Interviewer: The target is NirD, the nitrite reductase small subunit from Microbacteriaceae.

Target sequence: MTLIESPAARPTDASHDGLDWIAACHLTQLEPLWGEAVLLPDGSQAALFLLPDGRLFATDNFDPEAHAMVMSRGLVGTRTVDGAIRPTIASPLHKDVYDLETGRCYTSAHLALPTLPVRVRAGVVELRKS

Starting minibinder: MKLIEEFKDIDKVKLEDVKELVEKYGSSLEIDFLLEDLEEVNPDDKLQRRQIIKKLFKALEEQ

The two are predicted to dock like this:
């Protein structure tokens, strides 16, 4: 398992309302179609996914069905839903499929995969905890 | 030397190409599972298929 530790906790200058963007890693540490697990300063783990078109998504690394920190090892893919192509992540253990934008599970209605806002600022991938 | 660089277009990598590489470099439990994934993947899901192939090449290179 590849685990990237976030840089030393450095809140972004754009923080408001006590909500901070957390520096997770440099964008150059990501490769398209390779998920990366990132250990955040609070001890939680996020999974980062870079798509070939440049879109970047973040989810919990905790697999809600398997109860394990494995989502970064899953398979990024697509699914057509109501005529639209949706980006997805499939669990490496149980193959449940989640929407990368919304966290909706397409294969088990009682599951969801929390997502986190993500952005790139000065080459650094930043996450916001909800 | 990376196997991914030996193919000009990862989308054109065939199951037979990968099986030939496995015969040449050896298999493992991880490789066997990934081969099953490659056989079962929806071919229209090109992103997922590319990921399986990349994982296979990495596993072959690490042997």
């Amino acid at each position: 398992m590849t685990l990237i530790e976030s840089p030393a906790a450095r809140p972004t200058d754009a923080s408001h309302d006590g909500l901070d963007w957390i520096a997770a890693c440099h964008l150059t540490q990501l490769e398209p179609l390779w998920g990366e697990a990132v250990l955040l300063p609070d001890g939680s783990q996020a999974a980062l996914f870079l798509l070939p078109d440049g879109r970047l998504f973040a989810t919990d690394n905790f697999d809600p069905e398997a109860h394990a920190m494995v989502m970064s090892r899953g398979l990024v893919g697509t699914r057509t839903v109501d005529g639209a192509i949706r980006p997805t992540i499939a669990s490496p253990l149980h193959k449940d499929v989640y929407d990368l934008e919304t966290g909706r599970c397409y294969t088990s209605a009682h599951l969801a995969l929390p997502t986190l806002p993500v952005r790139v600022r000065a080459g650094v991938v930043e996450l916001r905890k909800s | 030397m990376k196997l991914i660089e030996e193919f000009k277009d990862i989308d054109k990598v065939k199951l037979e190409d990968v099986k030939e590489l496995v015969e040449k470099y050896g298999s493992s439990l991880e490789i066997d599972f990934l081969l099953e994934d490659l056989e079962e993947v929806n071919p229209d899901d090109k992103l997922q298929r590319r990921q399986i192939i990349k994982k296979l090449f990495k596993a072959l290179e690490e042997q």

Designer: Every structure and binding outcome discussed here is a computational prediction, not a measurement.

Interviewer: What do the binder changes D45E, L47W and Q51E do?

Designer: The modelled interaction gets weaker. They lengthen an acidic loop residue and add bulk and negative charge to helix 4. Neither design docks convincingly, so contacts cannot explain the drop.

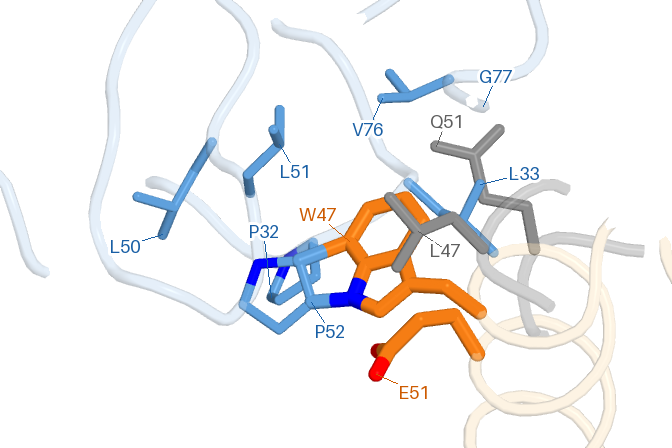
L47W and Q51E near target Leu33, Pro52 and Val76, with old side chains gray, new ones orange and target residues blue. Only one of the repeated predictions is pictured each time, with dashes for its possible hydrogen bonds; the description keeps to bonds found in a majority of the models.

Interviewer: And R50K, Q51R and K55V?

Designer: They are predicted to weaken binding. Positive charge is redistributed along helix 4, but there is no reliable interface to interpret.

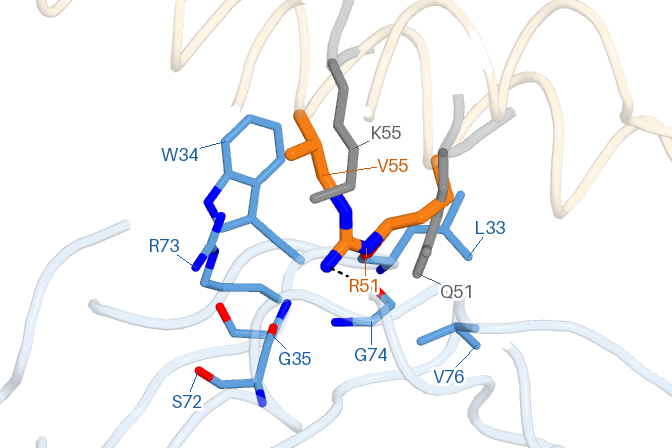
Q51R and K55V near target Leu33, Trp34 and Val76.

Interviewer: What about I52Y, K55M and K58A?

Designer: This variant is less likely to bind, by the model. Helix 4 gains a ring and loses two positive charges, and its placement stays uncertain.

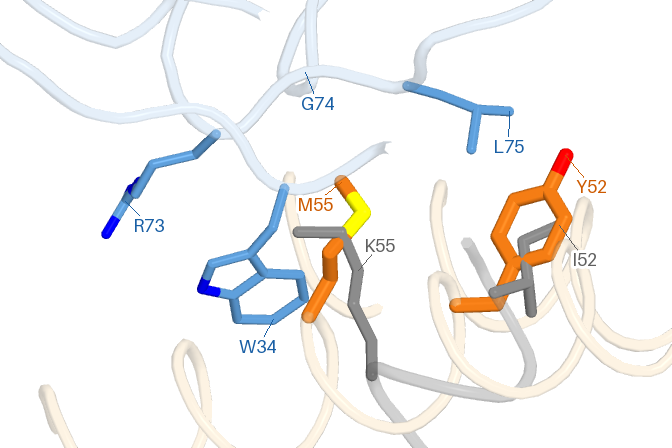
K55M and I52Y near target Trp34 and Leu75.

Interviewer: How do D37Q, D45A and I52A fare?

Designer: Predicted binding weakens. Removing two acids and trimming an isoleucine yields no dependable docking position.

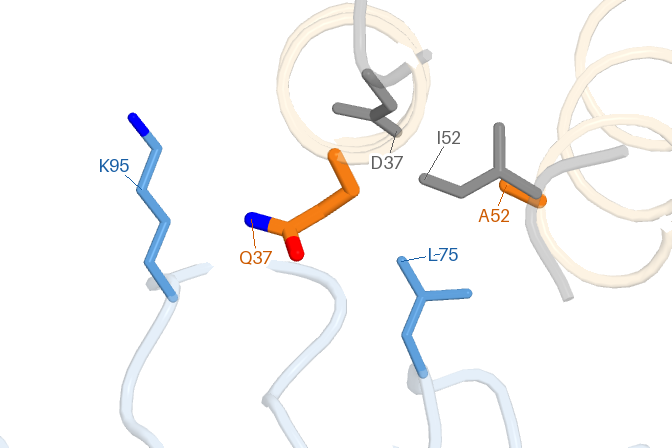
D37Q and I52A near target Leu75 and Lys95.

Interviewer: And D37E, D45A and Q48S?

Designer: The modelled interaction weakens. Position 37 keeps its charge this time while 45 and 48 shrink, again without trustworthy contacts. The start remains the best design so far.

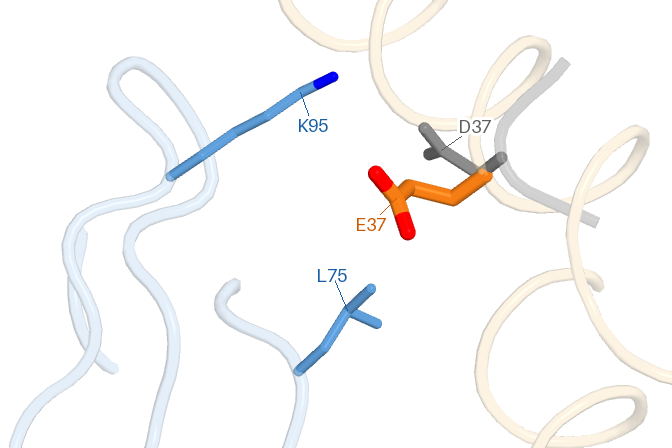
D37E near target Leu75 and Lys95.

Interviewer: What happens with R50K, I52F and K54F?

Designer: The model rates binding as less likely. Two new aromatic rings on helix 4 still leave the binder without a settled site.

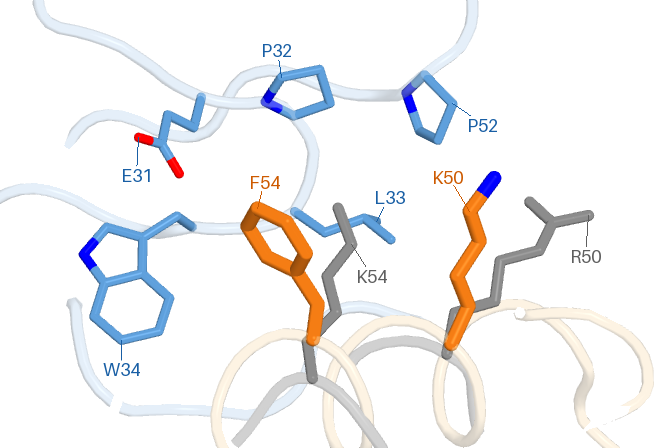
K54F and R50K near target Glu31, Trp34 and Pro52.

Interviewer: What about L29E, E36D and K58R?

Designer: The modelled interaction gets much stronger, and all three are carried forward. The binder now docks in a well-defined way through helices 3 and 4. Its Glu29 rests against target Leu93, while its Asp36 has no consistent partner. Binder Arg58 lies against target Trp34 and Arg73 and hydrogen-bonds to the Arg73 backbone, despite their like charges. Arginine's flat guanidinium group may suit this surface, but no single change can take the credit.

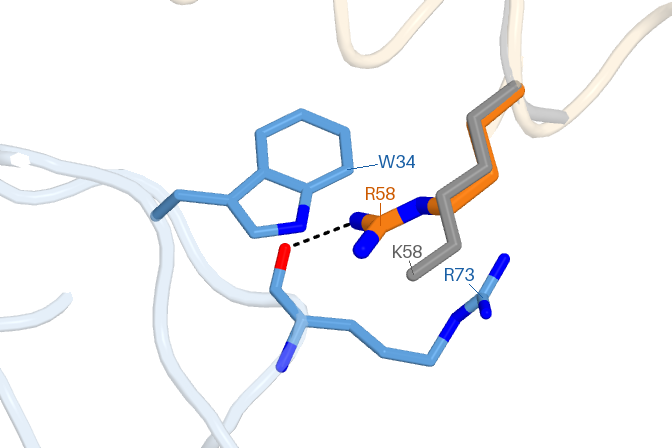
K58R near target Trp34 and Arg73, with the old binder superimposed on the new pose.

Interviewer: From there, what do K54M, K55W and E62Y do?

Designer: They are predicted to weaken binding sharply. Before, binder Lys54 forms a salt bridge with target Glu31, and binder Glu62 another with target Arg73. Binder Lys55 hydrogen-bonds to the target backbone at Leu33 and Gly74, and both lysines touch target Trp34. Afterwards docking is uncertain, plausibly because neutral replacements cannot supply those charge pairs.

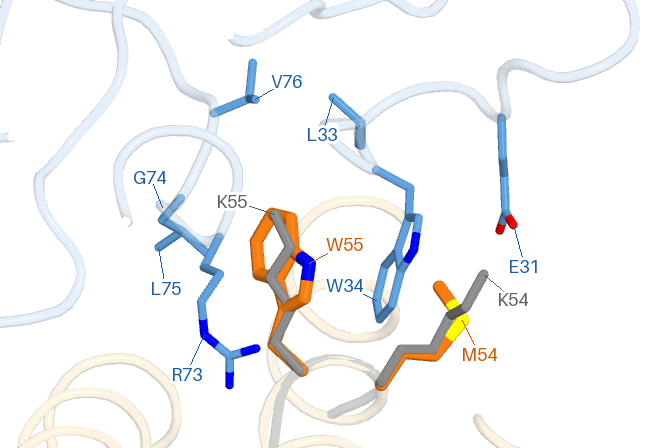
K55W and K54M near target Glu31, Trp34 and Gly74, with the variant superimposed on the earlier pose.

Interviewer: And E29L, F33M and K55R?

Designer: Binding becomes far less likely, by the model. Binder positions 29 and 33 let go of target Leu93, and 33 also leaves target Lys95. Binder Arg55 still touches target Trp34 but bonds to the backbone at Arg73 and Gly74, rather than Leu33 and Gly74. The binder shifts: its Leu47 gains packing, while its Glu30 loses a salt bridge to target Arg73. Loosening helix 3 seems to outweigh the gains.

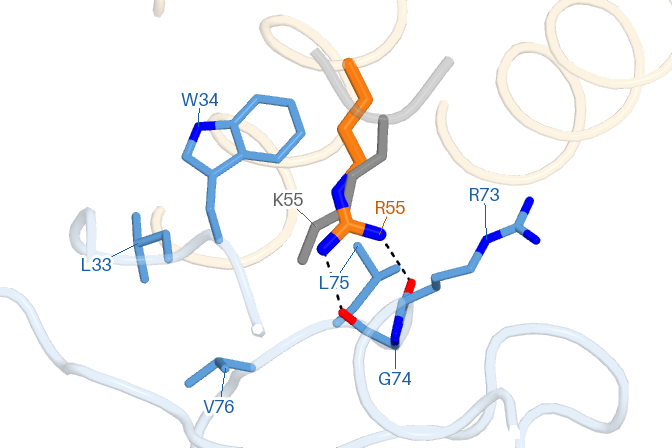
K55R near target Leu33, Trp34, Arg73 and Gly74.

Interviewer: How do L34M, I52F and E62Y fare?

Designer: The modelled interaction gets much weaker. Binder Leu34 and Ile52 both sit against target Leu75 beforehand, whereas the variant has no reliable placement. Reshaping that hydrophobic contact, removing binder Glu62's salt bridge, or both could be responsible.

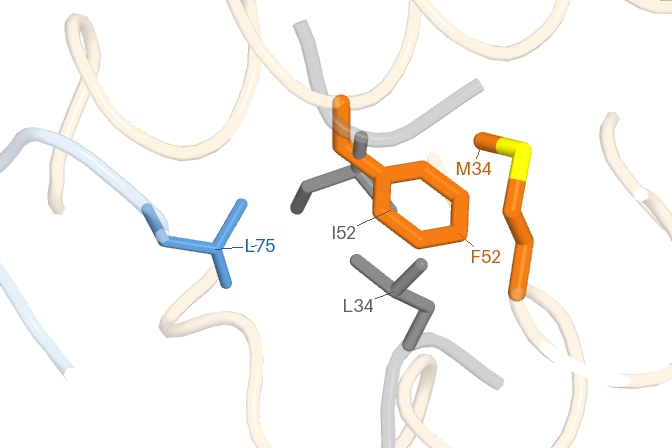
I52F and L34M near target Leu75.

Interviewer: What about E29S, K54F and R58E?

Designer: Predicted binding falls steeply. The replaced side chains meet target Leu93, Glu31, Trp34 and Arg73, and without them the docking is unresolved. An acid at 58 might seem a natural partner for target Arg73, but it does not rescue this combination.

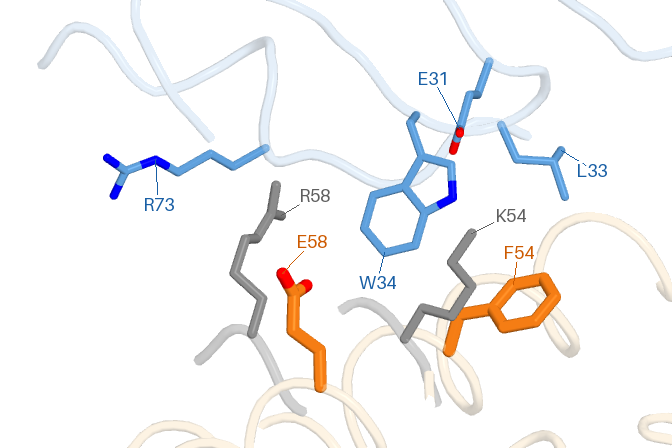
R58E and K54F near target Glu31, Trp34 and Arg73.

Interviewer: And L34P, Q51L and E62Y?

Designer: This variant is much less likely to bind, by the model, and has no clear placement. Binder Gln51 nestles against target Leu33, Leu75 and Val76 and hydrogen-bonds to the Val76 backbone, which a leucine side chain cannot do. Proline may also distort helix 3 beside target Leu75, and binder position 62 again loses its charge.

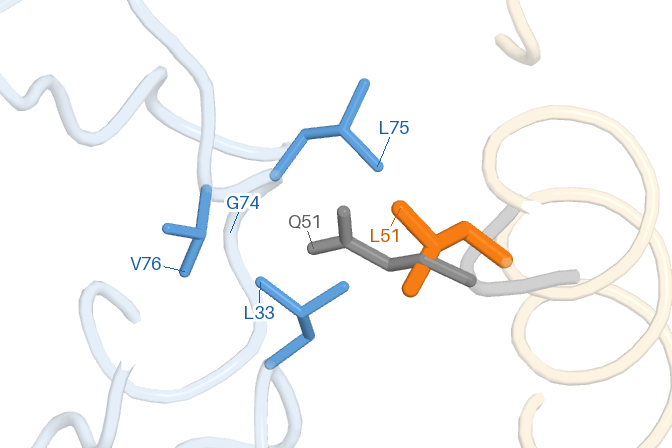
Q51L near target Leu33, Leu75 and Val76, with the variant superimposed on the earlier pose.

Interviewer: What happens with D37E, K54W and K55M?

Designer: The computed interaction weakens greatly, leaving no dependable interface. Binder Asp37 touches target Leu75 and pairs with target Lys95, and glutamate at least retains its charge. Both lysines lose their amino groups, which again suggests that their polar bonds matter.

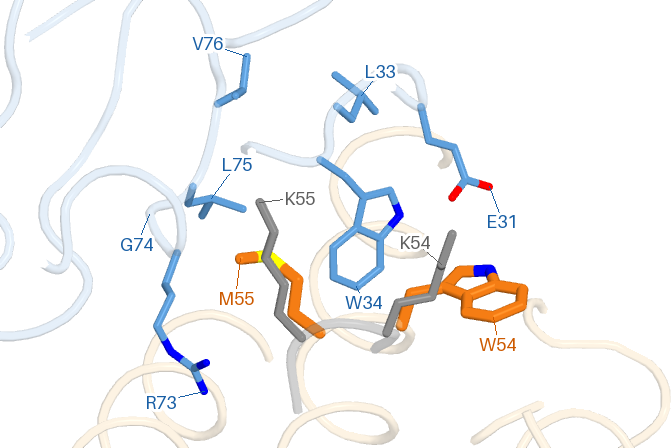
K55M and K54W near target Glu31, Trp34 and Gly74.

Interviewer: How about E29R, K54E and R58K?

Designer: They are predicted to weaken binding greatly. Binder Arg29 adds a hydrogen bond to the target Leu93 backbone, and binder Glu54 adds one to target Trp34. However, Glu54 sits near target Glu31, probably turning attraction into repulsion. Binder Lys58 keeps target Trp34 but loses Arg73. Also gone are binder Glu62's salt bridge and binder Lys55's bond to target Leu33.

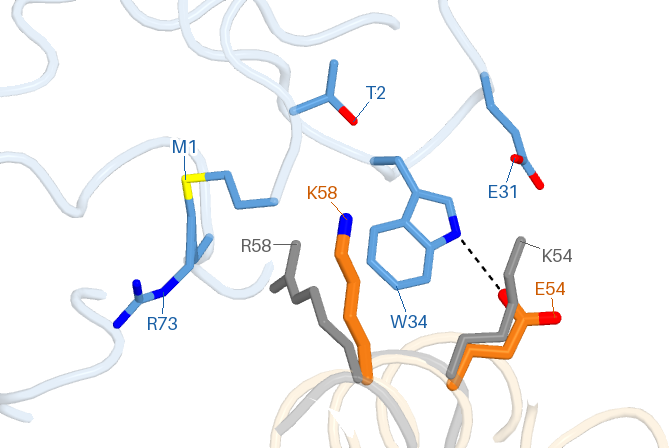
R58K and K54E near target Glu31, Trp34 and Arg73.

Interviewer: And L34Y, D37S and D44N?

Designer: The modelled interaction gets stronger, making this the best design so far. Binder Tyr34 keeps leucine's contact with target Leu75, reaches Pro92 and hydrogen-bonds to the Arg73 backbone. Binder Phe33 trades target Leu93 for Leu75, Ser91 and Pro92.

There are costs: binder Ser37 only grazes target Leu75 and gives up the Lys95 salt bridge, binder Arg58 loses its backbone bond, and binder Glu30 leaves target Pro92. Binder loop position 44 has no consistent contact either way. Tyrosine's combination of ring and hydroxyl may explain the gain, though no variant isolates it.

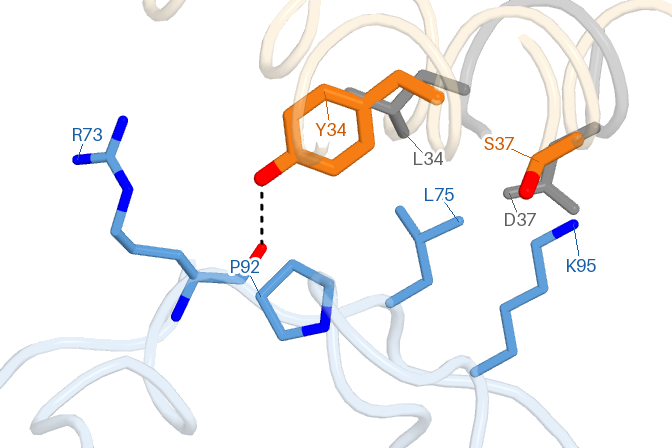
L34Y and D37S near target Arg73, Leu75, Pro92 and Lys95.

Interviewer: From there, what do F33W, I52Y and R58G do?

Designer: Binding is far less likely, by the model, and the docking becomes uncertain. Binder Phe33 and Ile52 both touch target Leu75, where larger side chains may crowd. Glycine removes the side chain lying against target Trp34 and Arg73, and may destabilize helix 4.

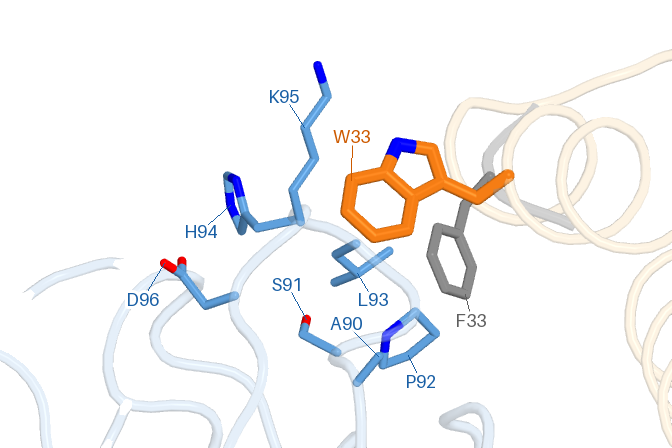
F33W near target Ser91, Pro92 and Lys95.

Interviewer: What about F33Y, D36N and K55R?

Designer: The modelled interaction gets much weaker. Binder Tyr33 hydrogen-bonds to the target Pro92 backbone but keeps only Lys95 among phenylalanine's packing partners. Binder Asp36, which pairs with target Lys95 in the best design so far, becomes an asparagine that merely brushes it. Binder Arg55 again switches a backbone bond from target Leu33 to Arg73.

The binder shifts, its Glu40 pairing with target Lys95 while its Glu29, Glu30 and Tyr34 lose interactions. Both K55R variants move, hinting that lysine fits better, though each includes other changes.

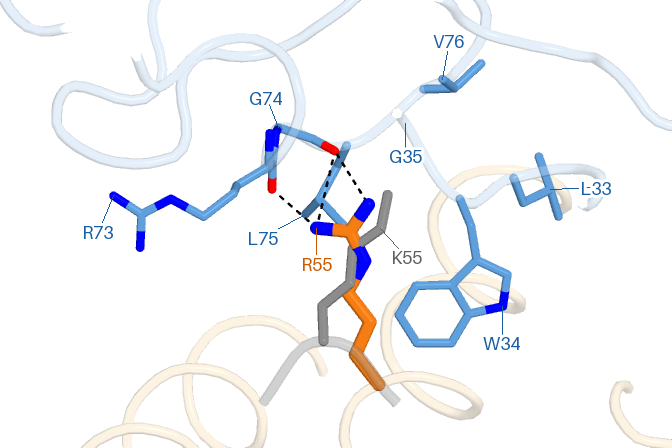
K55R near target Trp34, Arg73, Gly74 and Leu75.

Interviewer: Which design is best overall?

Designer: The one carrying L29E, L34Y, E36D, D37S, D44N and K58R. By the model, it has a well-defined interface and is far more likely to bind than the start.

Its sequence: MKLIEEFKDIDKVKLEDVKELVEKYGSSEEIDFYLDSLEEVNPNDKLQRRQIIKKLFRALEEQ

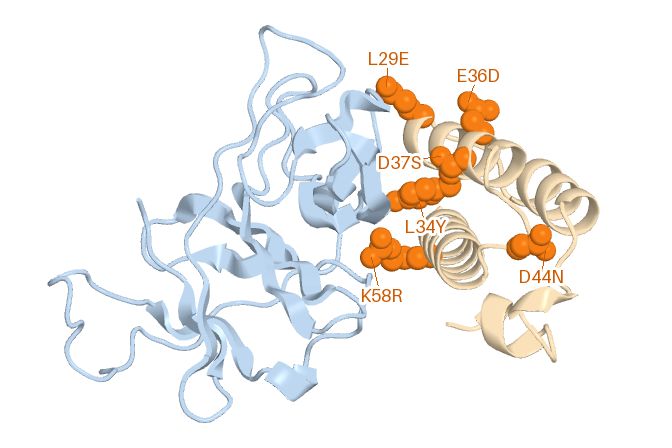
The final complex, with the target pale blue, the binder pale orange and side chains differing from the start as orange spheres.

Interviewer: What does this target want from a binder?

Designer: The predictions favor two helices covering target Leu75 and Trp34, supported by salt bridges and hydrogen bonds to the target backbone. Because the changes come in groups, individual preferences are inferences.

On binder helix 3, they favor Phe33 and Tyr34 against target Leu75 and Pro92, Glu29 beside target Leu93, and acids at 30 and 36 for target Arg73 and Lys95. On helix 4, they favor glutamines at 48 and 51 for the target Val76 backbone, and aliphatic side chains at 47 and 52 for target Pro52 and Leu75. Binder Lys54, Lys55 and Arg58 gather around target Trp34, with the lysines also bonding to target Glu31 and the nearby backbone, while binder Glu62 pairs with target Arg73.

The predictions disfavor combinations that put an acid opposite target Glu31, make binder positions 54 and 55 hydrophobic, enlarge the side chains at 33 or 52, remove the charge at 62, or replace Lys55 with arginine.